Side-chain swaps in a minibinder against a Bacteroidota glyoxalase-like protein

The starting design was a 94-residue minibinder that laid its first and third helices against the strands and loops of its target, a glyoxalase/bleomycin resistance-like N-terminal domain-containing protein from Bacteroidota. All structures and outcomes here were computed rather than measured, and real binding may differ.

Target sequence: MTFLSLQPFVPSGTDIAKAKDFFQELGFTLTWDAGDYAGFESGECKFILQKYDDKAFAENFMISVRVTSADEFWKEVKEKGLVEKYGIRLGEPVNQPYGREVNVIDLAGVCWHFVEG

Starting design: GVEDYTDEELDAAGERQAERAESALRSFGVKVRSVRPEIRPSDDSGELLLVLEVTFEDEDGEERTVVVNAPASFLLSEMGPRDINQKVLLAVFR

The predicted pose of the binder on its target:
Amino acid sequence: MTFLSLQPFVPSGTDIAKAKDFFQELGFTLTWDAGDYAGFESGECKFILQKYDDKAFAENFMISVRVTSADEFWKEVKEKGLVEKYGIRLGEPVNQPYGREVNVIDLAGVCWHFVEG
Amino acid sequence: GVEDYTDEELDAAGERQAERAESALRSFGVKVRSVRPEIRPSDDSGELLLVLEVTFEDEDGEERTVVVNAPASFLLSEMGPRDINQKVLLAVFR
């Protein structure tokens, strides 16, 4: 048996419409939109955005995304003005034992770990 | 597990994790004054915990301190340091 794909459900926070815009500007493609749920992809990276706001869940949810370059990702997010536009938090690239990493805290309070390699 | 390590080895791992947490905070522009690690048993279960006391200057220039706990076993895993860093970041930005 071979698994074909994996798509976690990601909470939107209080404003799913704003979250949909944010993830598109971050670099994901919106592939379908069913209102309270929306599908996002970038290559093999897939998730389902769900209309759901729960601070405790978001704080305990962890996502790691491999990227080709942490520094380029960081530069793109900064140049697009996403911190100011969406009120997210963006860390500078840091060398960690598991790789060069950029952390993003999104609108729902989920911490995304973008790791080069 | 943690029982296979000396107190000194666990304390050293805690110090390294405090440095990683400080680096993560500074990457967000947080004005960190200190991150102090301590390995101690939980009051409830006796399980060994890493306790990080984070002192920083908030956006209003006021000194704040937050305390973050994690199982000490996280120091021994490849992914535990990432989990601890996330907990620290979220505690500061809460």

From the binder's first helix, R20 rested on target P97, S27 on target G91 and E92, and F28 on target R89, L90, G91 and N103. The third helix, from R82 to F93, ran across target residues including E59, M62, Y98, I105 and H113. Salt bridges joined binder E59 to target R89, binder R82 to target E101, and binder R94 to target E59. Each step below made one or more swaps in the binder and was compared with the reference, the best design up to that point.

Step 1. With S23A in the first helix and L90Q in the third, the modelled interface improved. Binder residue 23 only grazed target V94 in either form. The leucine had lain against target E59 and I105; glutamine kept the E59 contact and exchanged the other for a hydrogen bond to the backbone of target G109. Binder N85 also gained a hydrogen bond to target Y98, while R82 lost its salt bridge and Q86 its contact with target C111. Neither swap could be credited alone, and both entered the reference.

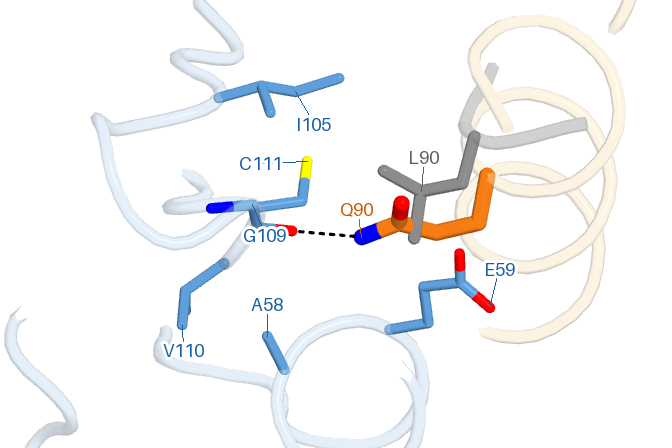
L90Q, with the old side chain in gray, the new one in orange and target residues, including E59, I105 and G109, in blue. The close-ups each come from a single predicted structure, whose polar contacts are dashed; only those that persist from model to model count as bonds in the text.

Step 2. S27T, in the first helix, was predicted to be harmful. Threonine kept serine's contacts with target G91 and E92, including the backbone-to-backbone hydrogen bond with E92, and also reached target V94. However, binder N85 lost its hydrogen bonds to target Q96 and Y98. The extra methyl group may have nudged the binder out of position.

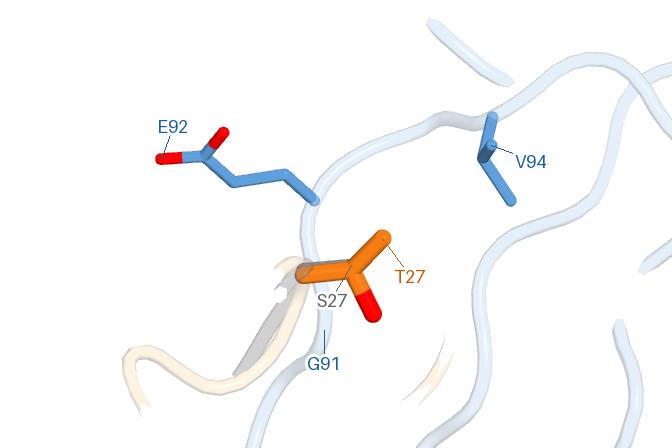
S27T beside target G91, E92 and V94.

Step 3. When S27K was paired with Q86I in the third helix, the modelled interface deteriorated sharply. No reliable binding arrangement emerged. Lysine put a long chain where serine had sat against the target backbone, and isoleucine could not supply glutamine's hydrogen bonds to target H113 and the backbone of target E59. Either swap, or both, could have been responsible.

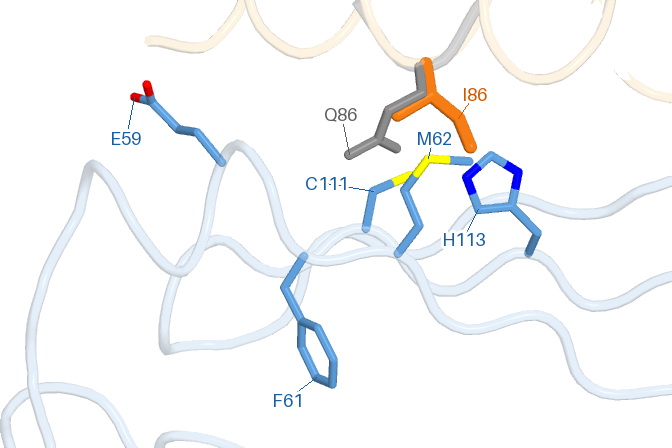
Q86I laid onto the earlier design's pose, with target E59, M62 and H113.

Step 4. S27E on its own was predicted to be very harmful. The binder could no longer be placed with confidence, so the new contacts were unknown. Glutamate was longer than serine and carried the same charge as neighbouring target E92, making both crowding and repulsion plausible.

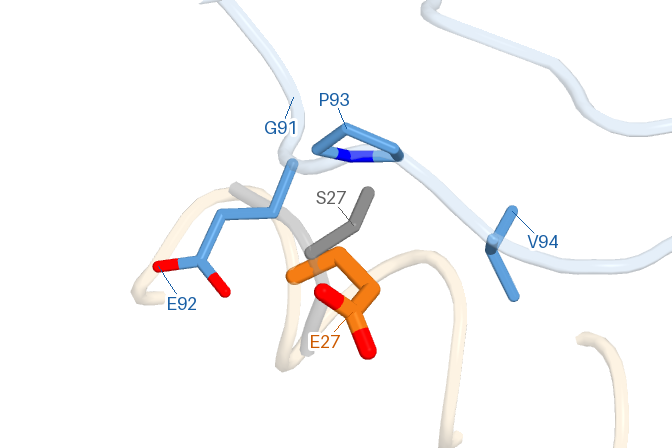
S27E near target G91, E92 and V94.

Step 5. The swap Q90R caused a large deterioration in the modelled interface. The binder's position became uncertain. Although arginine might have paired with target E59, it may have been too long for the spot where glutamine had bonded to the backbone of target G109.

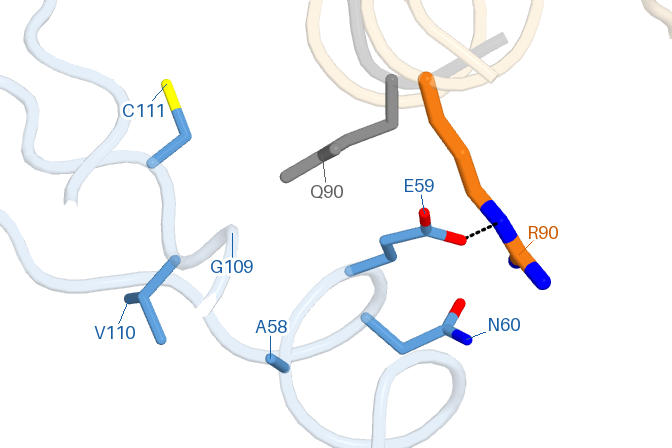
Q90R with target E59, G109 and V110.

Step 6. S27Y together with R82Y, in the third helix, was predicted to do severe harm. The complex had no dependable geometry. One aromatic ring replaced the small serine; the other replaced an arginine that had hydrogen-bonded to target S64 and lain across target M62, Y98 and H113. Bulk might have been a problem at either site.

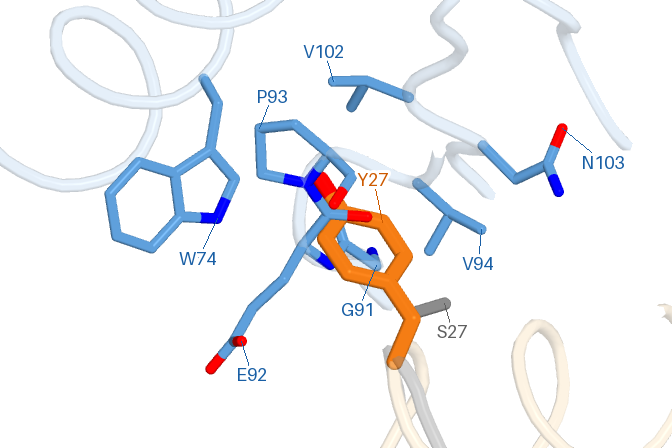
S27Y laid onto the earlier design's pose, near target G91, E92 and V94.

Step 7. Under S27P, the modelled interface deteriorated. Like threonine, proline retained serine's contacts and added target V94. Binder R82 regained its salt bridge with target E101 but left target M62 and H113, and binder R20 came away from target P97. Proline's ring, which cannot donate a helical hydrogen bond, may have disturbed how the first helix sat.

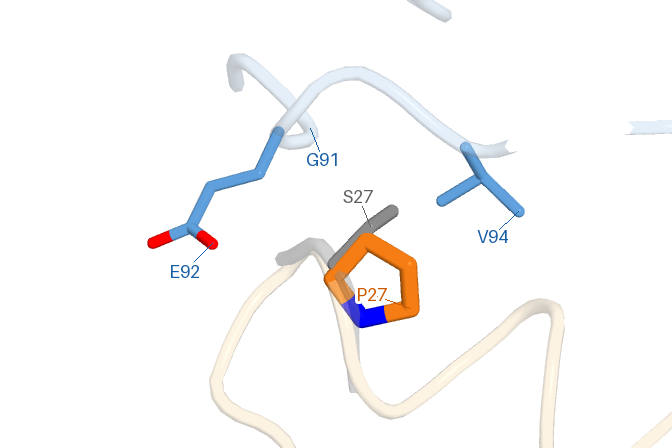
S27P beside target G91, E92 and V94.

Step 8. F28V, in the first helix, was predicted to be highly harmful. No convincing placement of the binder remained. Phenylalanine had covered target R89, L90, G91 and N103, and the short, branched valine probably could not reach far enough to fill that patch.

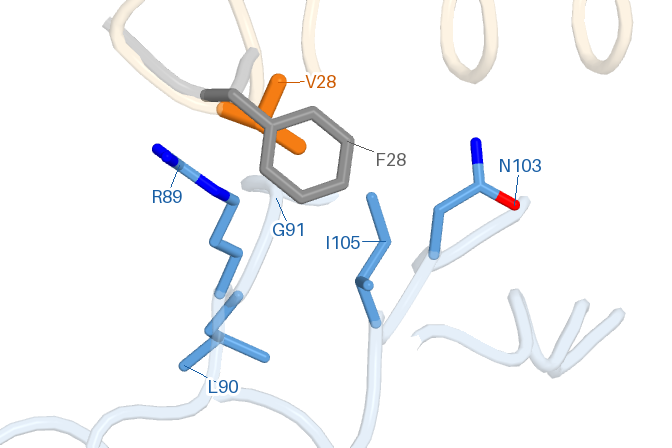
F28V laid onto the earlier design's pose, with target R89, L90, G91 and N103.

Step 9. D83G, in the third helix, was predicted to be harmless. Aspartate and glycine alike only brushed target M62, which suggested that this side chain contributed little. Binder N85 lost its hydrogen bond to target Y98 without evident cost. With no gain, the reference still held only the swaps from step 1.

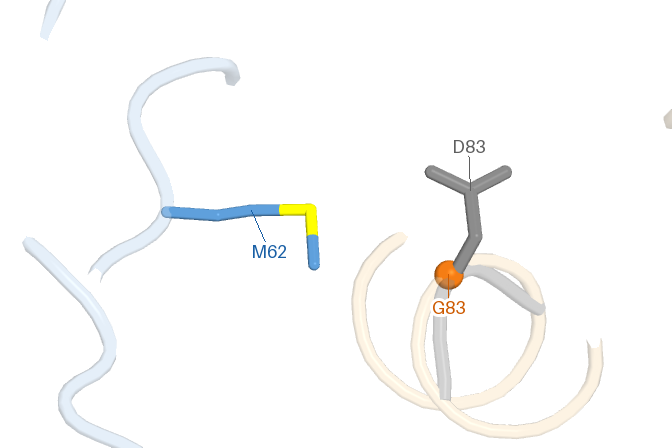
D83G next to target M62.

Step 10. With R20Q, in the first helix, the modelled interface improved greatly. Arginine had simply rested on target P97; glutamine kept that contact and added a hydrogen bond, involving backbone, with target Q96. The shorter, neutral side chain perhaps let the helix settle better against this part of the target. The swap joined the reference.

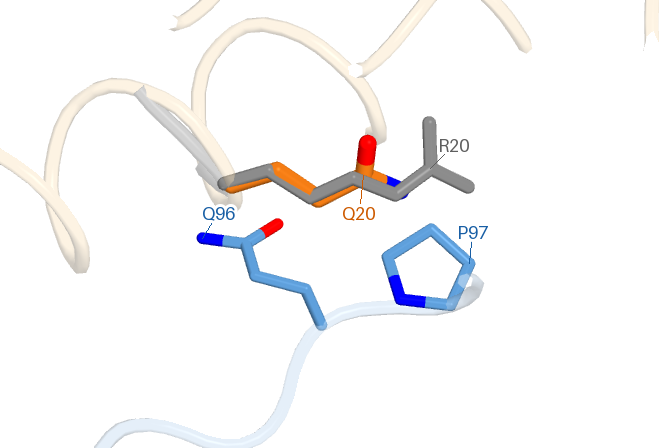
R20Q with target Q96 and P97.

Step 11. R82M was predicted to be very helpful. In the reference, arginine had hydrogen-bonded to target S64 and touched target Y98 and H113. Methionine gave up the hydrogen bond but nestled against all of these and target M62. Binder P81 also met target P97, and binder Q86 recovered a hydrogen bond to the backbone of target F61. A flexible, uncharged chain apparently suited this partly nonpolar hollow, which lay near positively charged target R66. This swap was carried forward too.

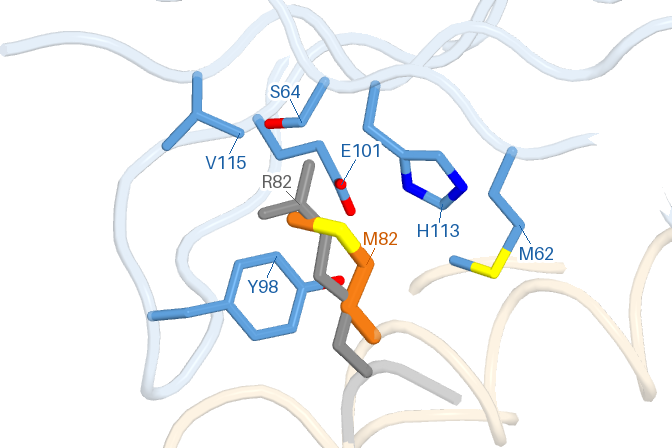
R82M among target M62, S64, Y98 and H113.

Step 12. E78L, in a loop, and M82W together made the modelled interface deteriorate substantially. Glutamate had skimmed target Y98, and leucine only skimmed it and target P97. Tryptophan kept methionine's contacts, reached target V115 and hydrogen-bonded to target H113. Yet binder Q86 lost its bond to target F61, and binder L89 left target N103. The large ring may have levered the third helix away, though its effect was not separated from that of E78L.

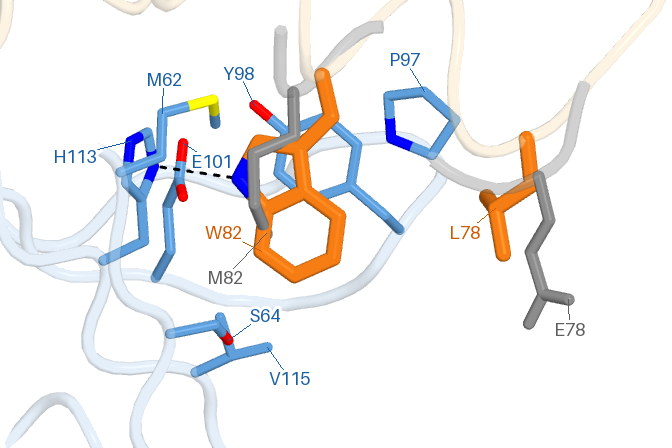
M82W and E78L, with target M62, P97, Y98, H113 and V115.

Step 13. S27A left the modelled interface essentially unchanged. Alanine made the same contacts with target G91 and E92, including the hydrogen bond between backbones. Small size therefore seemed to matter more than serine's hydroxyl group. The reference kept serine.

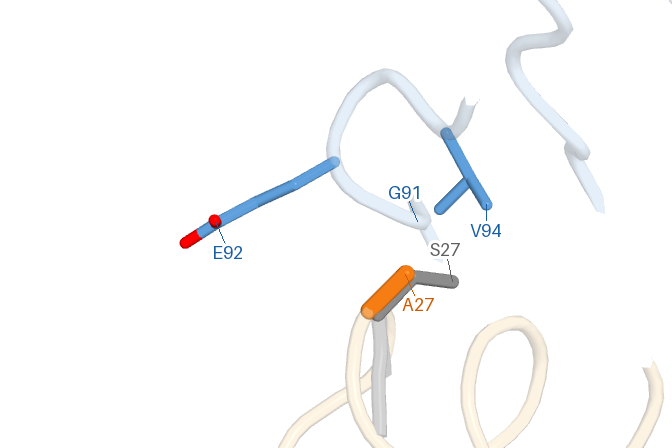
S27A beside target G91, E92 and V94.

Step 14. F28L was predicted to be harmless. Leucine lost the contact with target N103 but still covered target R89, L90 and G91. Set beside the valine result, this suggested that the site needed nonpolar reach more than an aromatic ring. Phenylalanine stayed in the reference.

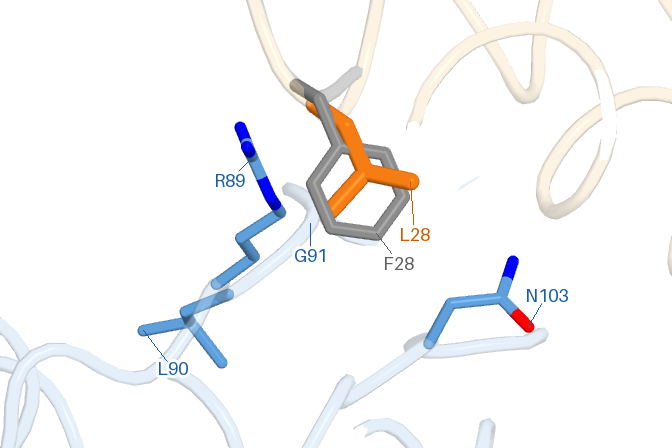
F28L with target R89, L90, G91 and N103.

Step 15. After D83W and Q90L, the modelled interface was about as good as before. Tryptophan leaned on target M62, which aspartate had hardly touched, while leucine traded the bond to target G109 for renewed contact with target I105. Binder Q86 regained target C111, and binder K87 hydrogen-bonded to target N60. Both swaps may have been neutral, or their effects may have cancelled; neither was kept.

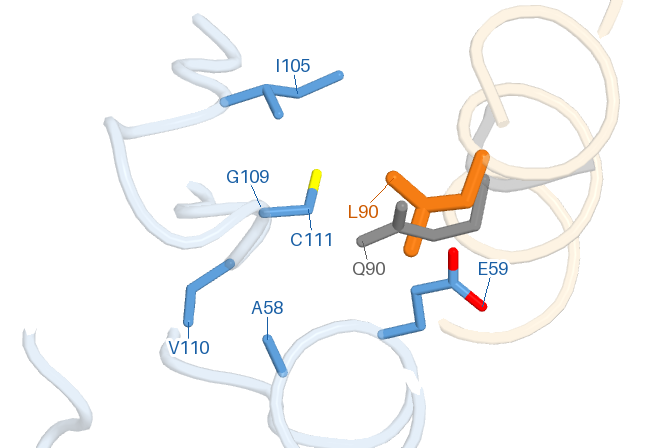
Q90L with target E59, I105 and G109.

Step 16. S27D was predicted to be strongly harmful. Aspartate preserved the backbone hydrogen bond with target E92, but left target G91, touched target V94 and brought its negative charge close to that of E92. Repulsion probably compounded a poor fit, consistent with the glutamate result.

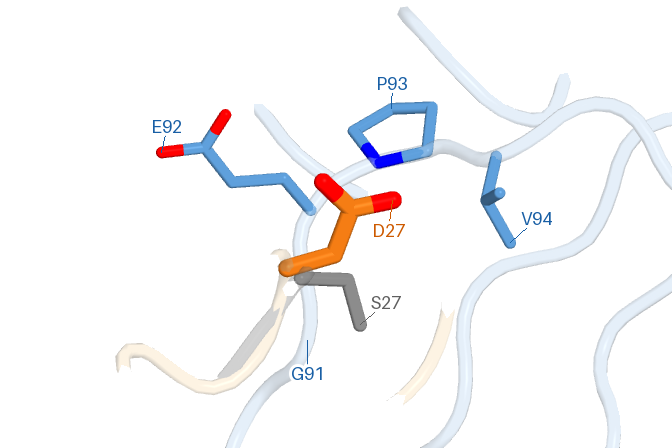
S27D near target G91, E92 and V94.

The best design overall was the reference from step 11, carrying R20Q, S23A, R82M and L90Q. Its interface was confidently modelled and was predicted to be far better than that of the starting design.

Final design: GVEDYTDEELDAAGERQAEQAEAALRSFGVKVRSVRPEIRPSDDSGELLLVLEVTFEDEDGEERTVVVNAPASFLLSEMGPMDINQKVLQAVFR

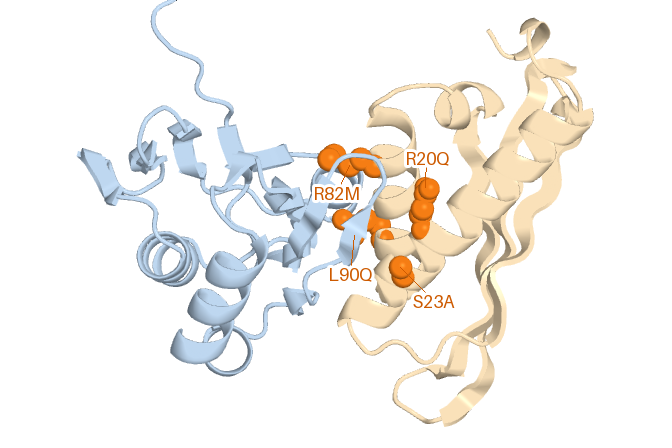
The whole final complex, with the target in pale blue, the binder in pale orange and side chains that differ from the start as orange spheres.

For this target, the predictions favored a small, uncharged residue, serine or alanine, at binder position 27 against target G91 and E92, and phenylalanine or leucine at 28 over target R89 to G91. They strongly preferred glutamine to arginine at 20, beside target Q96 and P97, and methionine to arginine at 82, among target M62, S64, Y98 and H113. Position 90 accommodated glutamine or leucine, and the peripheral 83 appeared permissive. The final interface also rested on hydrogen bonds from binder N85 and Q86, packing by binder P81, L89 and F93, and salt bridges from binder E59 and R94, although none of these was tested alone.

The predictions argued against acidic residues, proline or anything larger than serine at 27, valine at 28 and arginine at 90. Large aromatics at 82 and isoleucine at 86 were suspect, but appeared only alongside other swaps. Throughout, an added contact was no guarantee of a better modelled interface, especially when contacts elsewhere were lost.